# Reading substitutions in a nanobody against odorant binding protein C19

The target is odorant binding protein C19 from Tenebrionidae, the darkling beetles; its sequence here may represent a single domain. The site is a patch of helices and loops that mixes hydrophobic and charged side chains. All structures and binding effects below are computational predictions, not experimental measurements.

Target sequence: MSKTVFIFVIFFYLDFYATGDESVYLSNHEACVKLSGVDETLLETIYEGDVFEDMKFKTYIHCFFKKSGFQDENGVMHFDAIKSSFHKDFSQTENIDKTITECEEKKLNGESALETAFLHFKCFMGEL

Starting nanobody: QVQLQESGGGTVQPGGSLKLSCSAAPEFPLSKFSIGWFRQAPGQEREFVAGIRKNDGDTYYADSVKGRFTISRDNAMNAVYLQMNSVKAEDTAVYYCAASVMYFIGTRPEDYQYWGQGTQVTVSS

The two are predicted to dock like this:
Amino acid sequence: MSKTVFIFVIFFYLDFYATGDESVYLSNHEACVKLSGVDETLLETIYEGDVFEDMKFKTYIHCFFKKSGFQDENGVMHFDAIKSSFHKDFSQTENIDKTITECEEKKLNGESALETAFLHFKCFMGEL
Amino acid sequence: QVQLQESGGGTVQPGGSLKLSCSAAPEFPLSKFSIGWFRQAPGQEREFVAGIRKNDGDTYYADSVKGRFTISRDNAMNAVYLQMNSVKAEDTAVYYCAASVMYFIGTRPEDYQYWGQGTQVTVSS
């Protein structure tokens, strides 16, 4: 199993040797796996480019976004927080910022905060 | 697992052209991955050359190759190409094709999960 599965699933960096924000994301990941009951082996298949319409996975994404500050209690996405997490992991910020802004401009809104989180996850993965 | 295969490397004179190919088995459609070309010259670190974003095919180039190299994708052939024009001595390197599940085009080797074996490009008179 590649460690990049964990990085990709949350696309906001998980590092076993994390310092500061990175260790928070690992803690959030672990808490949200437990809360959602998502099968971690399902998370591994995301490397094959598929995004699953699984309710446990959607619950995981929603949980992770809330705990990480990417979505607030009213279901509103915080795109600046999302961009900041990527900047810690990637040296080329203009390409990343463009992609996040493209998703922001789509004005994605689901029937619930959970669906809104999942729509944004799909957009960030290029799966809309 | 995704297995990438580069081809098209060889010797080319300065100012010449060369086309590199990156392919994969049909069960791994490359349109579902962001594809990057990297290169490594002797004694140097692996560096980003060009990338093509999954699904929509938006492209991004390193400054050193802008206007000379073109990355493209052919979904019917399940292949990604690097057209190298106006080549220079500093383009001599092993060229690697890499794939990422991330939507944006990363410029670090760590951003890519799958790698080919590399193909040698030598620019010499």

Numbering runs sequentially along each chain, without an antibody scheme. Initially, the nanobody's CDR2 loop makes mainly polar contacts, while CDR3 packs against target residues including Tyr47, Phe90 and Phe124. Every substitution is in the nanobody, and each mutant is compared with the parent, the best design so far.

## p.Thr107Glu

Would p.Thr107Glu tighten or loosen the grip on the target? Loosen it, the prediction says. Thr107 in CDR3 packs against target Gln92, but the mutant has no dependable pose. A longer, charged side chain may fit poorly here.

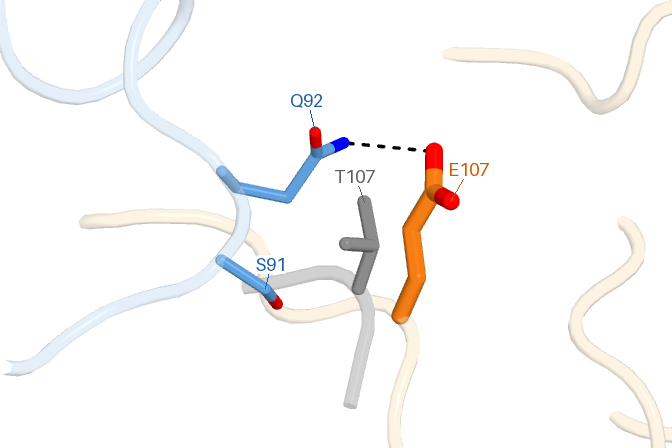
Close-up of p.Thr107Glu with target Ser91 and Gln92, showing the old side chain in gray, the new in orange and target residues in blue. Only one of the repeated predictions is pictured each time, with dashes for its possible hydrogen bonds; the text goes by what most predictions agree on, which may be fewer bonds.

## p.Asp58Glu

How does p.Asp58Glu change affinity? It probably leaves it unchanged. Either acid in CDR2 forms a salt bridge with target Lys98 and sits near the like-charged target Glu102, so extra length apparently offers nothing. The parent keeps Asp58.

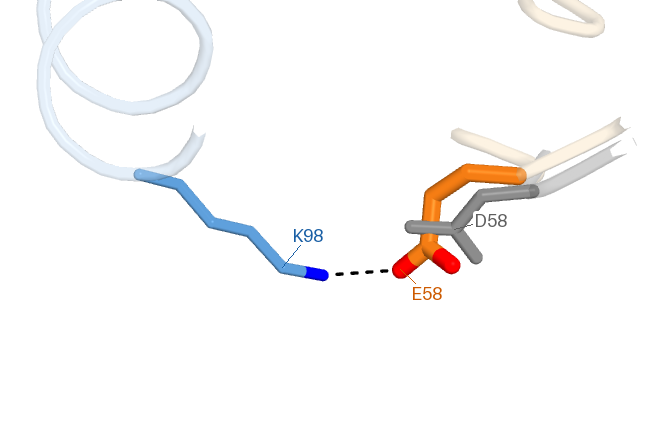
p.Asp58Glu with target Lys98.

## p.Lys32His/p.Thr107Leu

Might this mutant bind more poorly? Yes, poorer binding is expected. Lys32 in CDR1 has no stable target contact, whereas Thr107 rests on target Gln92. Leucine's bulk could be the problem, but the pose is uncertain and neither substitution is isolated.

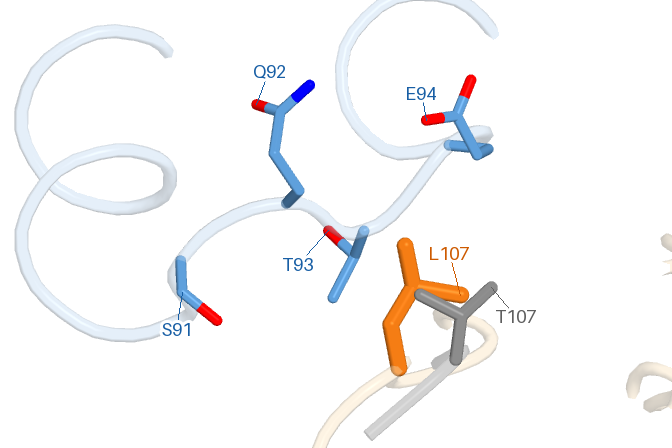
p.Thr107Leu with target Ser91, Gln92, Thr93 and Glu94.

## p.Gly106Lys

Would p.Gly106Lys tighten or loosen the grip? Likely loosen it. Gly106 in CDR3 only grazes target Asn95, and the mutant cannot be placed reliably. Glycine may permit a backbone shape or close approach that lysine hinders.

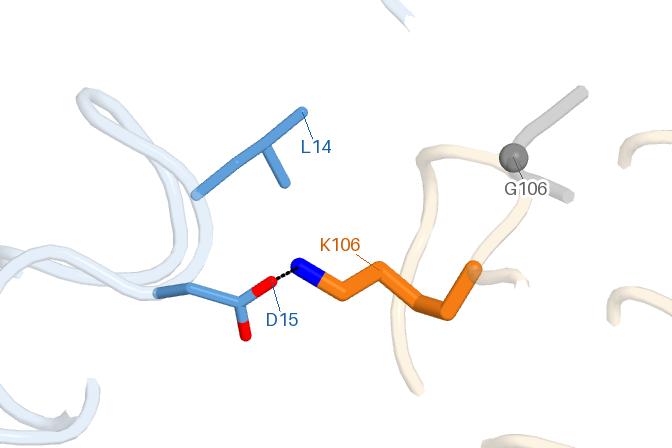
p.Gly106Lys with target Leu14 and Asp15.

## p.Gln113Leu

What does p.Gln113Leu do to affinity? Probably very little. Gln113 in CDR3 packs against target Tyr47, while leucine merely brushes target Val5. That packing seems dispensable, though the parent retains glutamine.

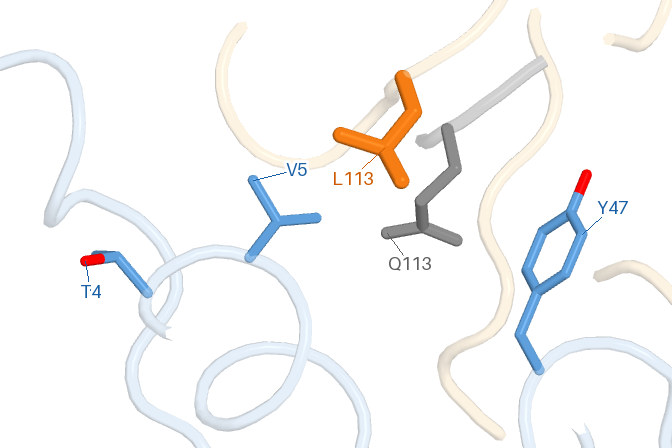
p.Gln113Leu with target Thr4, Val5 and Tyr47.

## p.Lys32Ser/p.Asn55Val/p.Tyr60Arg/p.Tyr114Arg

Might these substitutions weaken binding? Yes, that is the prediction. In CDR2, Asn55 hydrogen-bonds to the backbone of target Gly126, which valine's side chain cannot do, and Tyr60 both packs against and hydrogen-bonds to target Gln92. Lys32 and CDR3's Tyr114 lack lasting contacts. With the mutant's pose unresolved, the cause stays open.

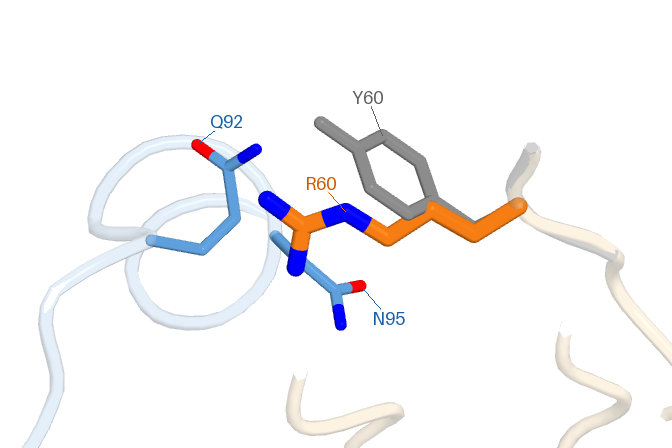
p.Tyr60Arg, laid onto the parent's pose, with target Gln92 and Asn95.

## p.Lys54Tyr/p.Asn55His

Would this CDR2 pair tighten or loosen the grip? Loosen it, as modelled. Lys54 forms a salt bridge with target Glu127 and hydrogen-bonds to the backbone of target Met125. Tyrosine lacks the charge, and histidine may not reproduce Asn55's hydrogen bond. No clear pose emerges.

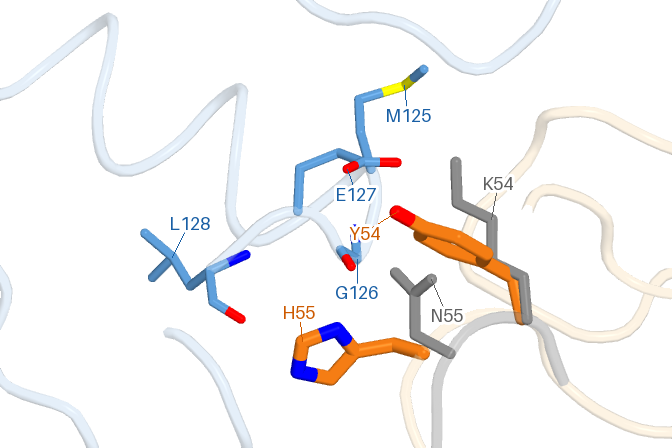
p.Lys54Tyr/p.Asn55His, laid onto the parent's pose, with target Met125, Gly126 and Glu127.

## p.Lys32Gln/p.Lys54Ile/p.Asn55Thr/p.Arg108Ser

How do these substitutions change affinity? They probably lower it. Lys54 again loses its charge, Asn55 is shortened, and CDR3's Arg108, which lies against target Phe90, shrinks to serine. Any of these could contribute, and the mutant's placement is too doubtful to tell.

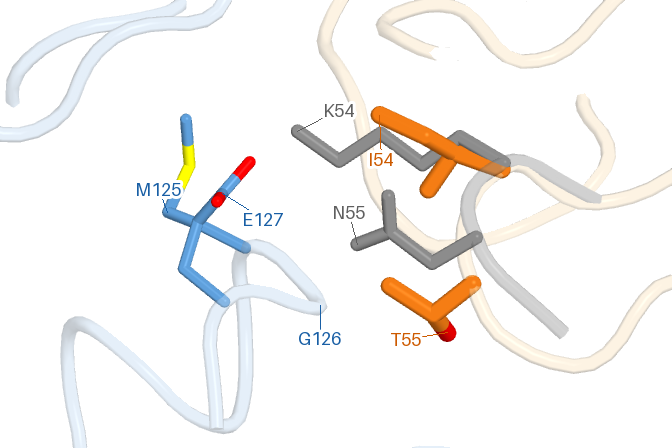
p.Lys54Ile/p.Asn55Thr, laid onto the parent's pose, with target Met125, Gly126 and Glu127.

## p.Gly106His/p.Gln113Leu

Might this mutant bind more poorly? Yes, it is expected to, and it has no trustworthy pose. Since Leu113 alone makes little difference, suspicion falls on replacing Gly106 beside target Asn95, consistent with the lysine result.

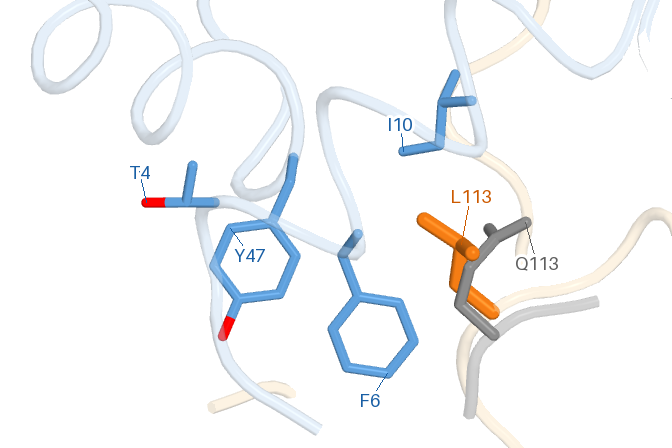
p.Gln113Leu with target Thr4, Phe6, Ile10 and Tyr47.

## p.Arg53Glu/p.Val101Trp/p.Asp111Ile/p.Gln113Ser

Would this set tighten or loosen the grip? Likely loosen it. Arg53 in CDR2 hydrogen-bonds to target Thr99 and pairs with target Glu102, so reversing its charge invites repulsion. In CDR3, Val101 and Gln113 pack against target Tyr47, and Asp111 against target Phe90. Without a reliable mutant pose, charge reversal and tryptophan's bulk remain only suspects.

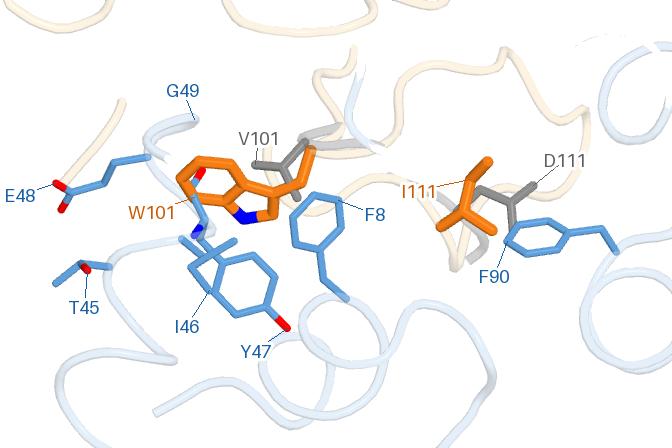
p.Val101Trp/p.Asp111Ile, laid onto the parent's pose, with target Ile46, Tyr47, Glu48 and Phe90.

## p.Asn55Arg/p.Tyr103Leu/p.Ile105His/p.Gly106Tyr

How does this combination change affinity? It probably lowers it. In CDR3, Tyr103 packs against target Thr99, Phe124, Met125 and Gly126, and Ile105's backbone hydrogen-bonds to target Asn95. Leucine may cover less surface, while Asn55 and Gly106 are also replaced. The pose is too uncertain to separate these effects.

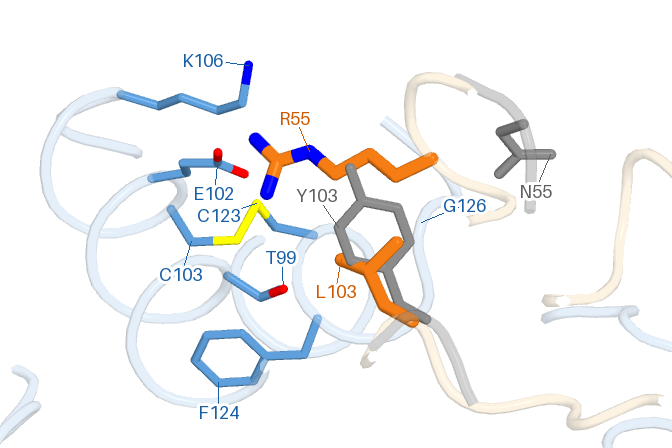
p.Asn55Arg/p.Tyr103Leu with target Thr99, Glu102, Phe124 and Gly126.

## p.Met102Phe/p.Asp111Leu

Might this mutant bind more poorly? No; it is predicted to bind better, and it becomes the parent. Met102 in CDR3 has no steady contact, but phenylalanine reaches target Ile10. Leu111 packs against target Phe90 as aspartate does, plausibly without the cost of stripping water from a charge.

Nearby, Val101 gains contact with target Met125, and Tyr103 trades packing against target Phe124 for a backbone-to-backbone hydrogen bond with it. This mutant alone cannot divide the credit.

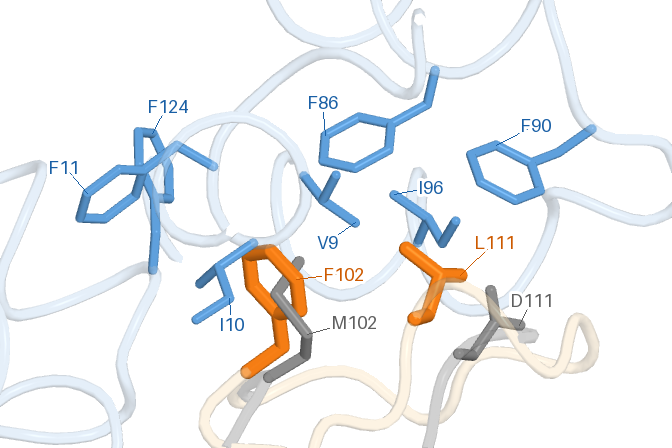
p.Met102Phe/p.Asp111Leu with target Ile10, Phe11, Phe90 and Ile96.

## p.Phe102Met

Would p.Phe102Met tighten or loosen the grip? Loosen it greatly, by prediction. Restoring methionine removes the ring that packs against target Ile10 and leaves no convincing pose. In this version of CDR3, Leu111 apparently needs Phe102 alongside it.

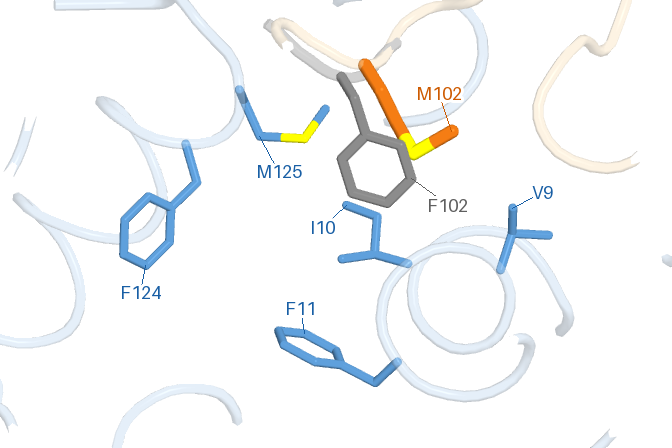
p.Phe102Met with target Ile10, Phe11, Phe124 and Met125.

## p.Phe102His/p.Arg108Leu

How does this pair change affinity? It probably lowers it sharply. Histidine is more polar than phenylalanine and may suit target Ile10 poorly. Arg108, which packs against target Phe90, changes too, and the unsettled pose cannot distinguish their effects.

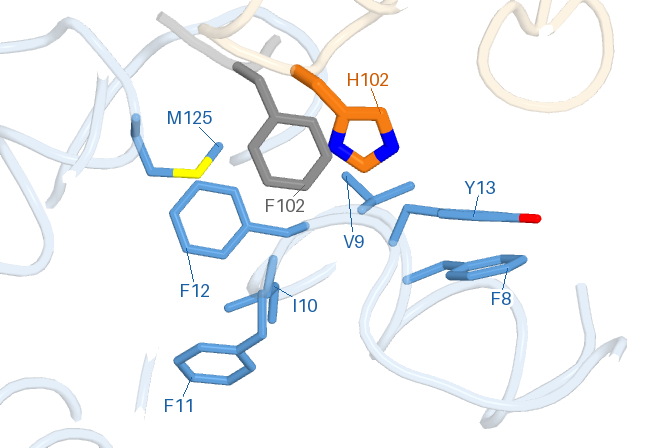
p.Phe102His with target Val9, Ile10, Phe11 and Met125.

## p.Phe33Trp/p.Leu111Val/p.Tyr112Leu/p.Tyr114Met

Might this mutant bind more poorly? Yes, far poorer binding is expected, with no secure pose. In the current parent, CDR1's Phe33 packs against target Glu48, and Tyr114 packs against target Tyr47 and hydrogen-bonds to its backbone. Tyr112 has no stable contact. Methionine lacks Tyr114's ring and hydroxyl, and the shorter Val111 may miss target Phe90, but neither explanation is isolated.

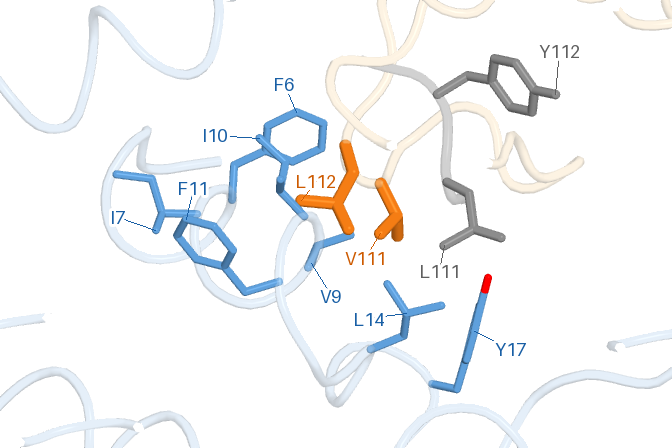
p.Leu111Val/p.Tyr112Leu, laid onto the parent's pose, with target Phe6, Val9, Ile10 and Phe11.

## p.Phe102Met/p.Tyr103Arg/p.Thr107Pro/p.Arg108Asn

Would these CDR3 substitutions tighten or loosen the grip? Tighten it, the prediction says, and this mutant becomes the parent.

Arg103 keeps tyrosine's contacts with target Thr99, Phe124 and Gly126, adding a salt bridge to target Glu102 and a backbone hydrogen bond to target Thr99. Pro107 packs against target Gln92, which threonine only skims in the preceding parent, and may stiffen the loop. Asn108 stays against target Phe90 and adds a hydrogen bond to the backbone of target Ser91. Leu111 now reaches target Ile96.

Met102, costly when restored alone, packs against target Phe124 and Met125 here. Its value evidently depends on its neighbours, and the gain belongs to the group.

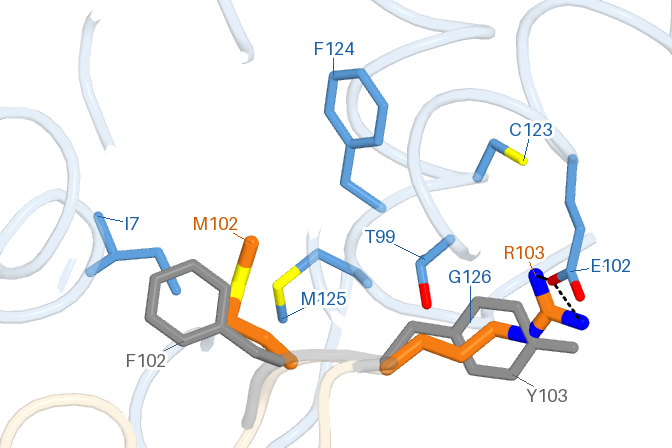
p.Phe102Met/p.Tyr103Arg with target Thr99, Glu102, Phe124, Met125 and Gly126.

## p.Leu111Asp

How does p.Leu111Asp change affinity? It probably lowers it steeply. Leucine packs against target Phe90 and Ile96, whereas the aspartate mutant has no credible pose. This lone substitution suggests that the patch prefers a hydrophobic partner to a charge.

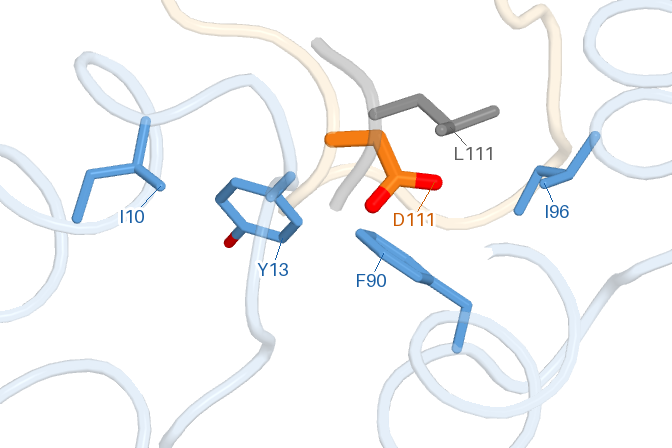
p.Leu111Asp with target Ile10, Tyr13, Phe90 and Ile96.

## p.Ser100Asn

Might the p.Ser100Asn mutant bind more poorly? No; it should bind better, by prediction, and it is carried forward. Neither residue at this CDR3 position contacts the target steadily. Elsewhere, Lys32 gains packing against target Gly49 and Val101 loses it against target Met125. These contacts do not explain the gain, though a change in loop shape might.

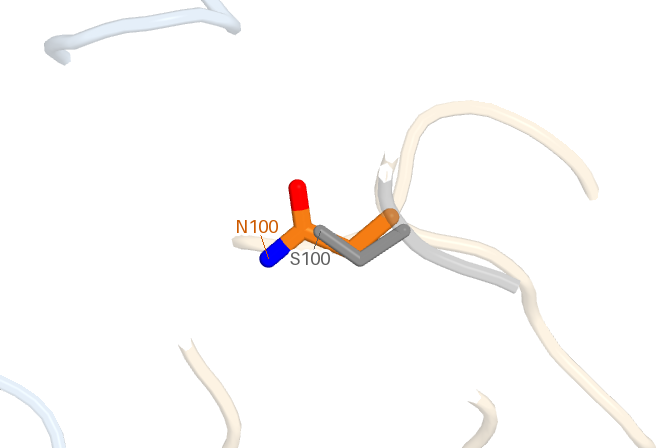
p.Ser100Asn, with no target residue near enough to draw.

## The resulting design

The best design is p.Ser100Asn/p.Tyr103Arg/p.Thr107Pro/p.Arg108Asn/p.Asp111Leu relative to the start. It is predicted to bind far better, with a confidently modelled interface.

Final nanobody: QVQLQESGGGTVQPGGSLKLSCSAAPEFPLSKFSIGWFRQAPGQEREFVAGIRKNDGDTYYADSVKGRFTISRDNAMNAVYLQMNSVKAEDTAVYYCAANVMRFIGPNPELYQYWGQGTQVTVSS

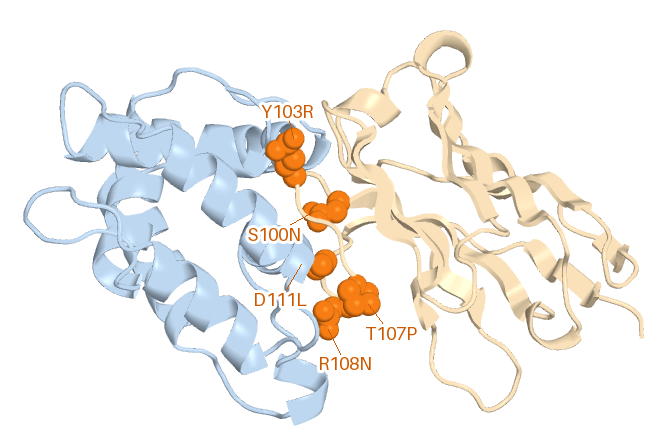
The final complex, with the target in pale blue, the nanobody in pale orange and side chains that differ from the start as orange spheres.

## What the target wants

The predictions favor hydrophobic CDR3 side chains on the target's nonpolar surfaces. Leu111 against target Phe90 and Ile96 has the most direct support. Met102 covers target Ile10, Phe11, Phe124 and Met125, although phenylalanine is preferred in the earlier loop. Phe104, never varied, packs among target Phe86, Ile96, Ile100 and Phe124.

Around this core, the favored design matches charges: Arg53 and Arg103 with target Glu102, Lys54 with target Glu127, and an acid at 58 with target Lys98. Asn55, Asn108 and Tyr114 hydrogen-bond to the target's backbone. Pro107 is supported as part of a group, while Asn100 helps without steady contact.

The predictions argue against aspartate at 111, glutamate at 107 and bulky replacements for Gly106. They also discourage disturbing CDR2's polar contacts, although that evidence comes only from combined substitutions.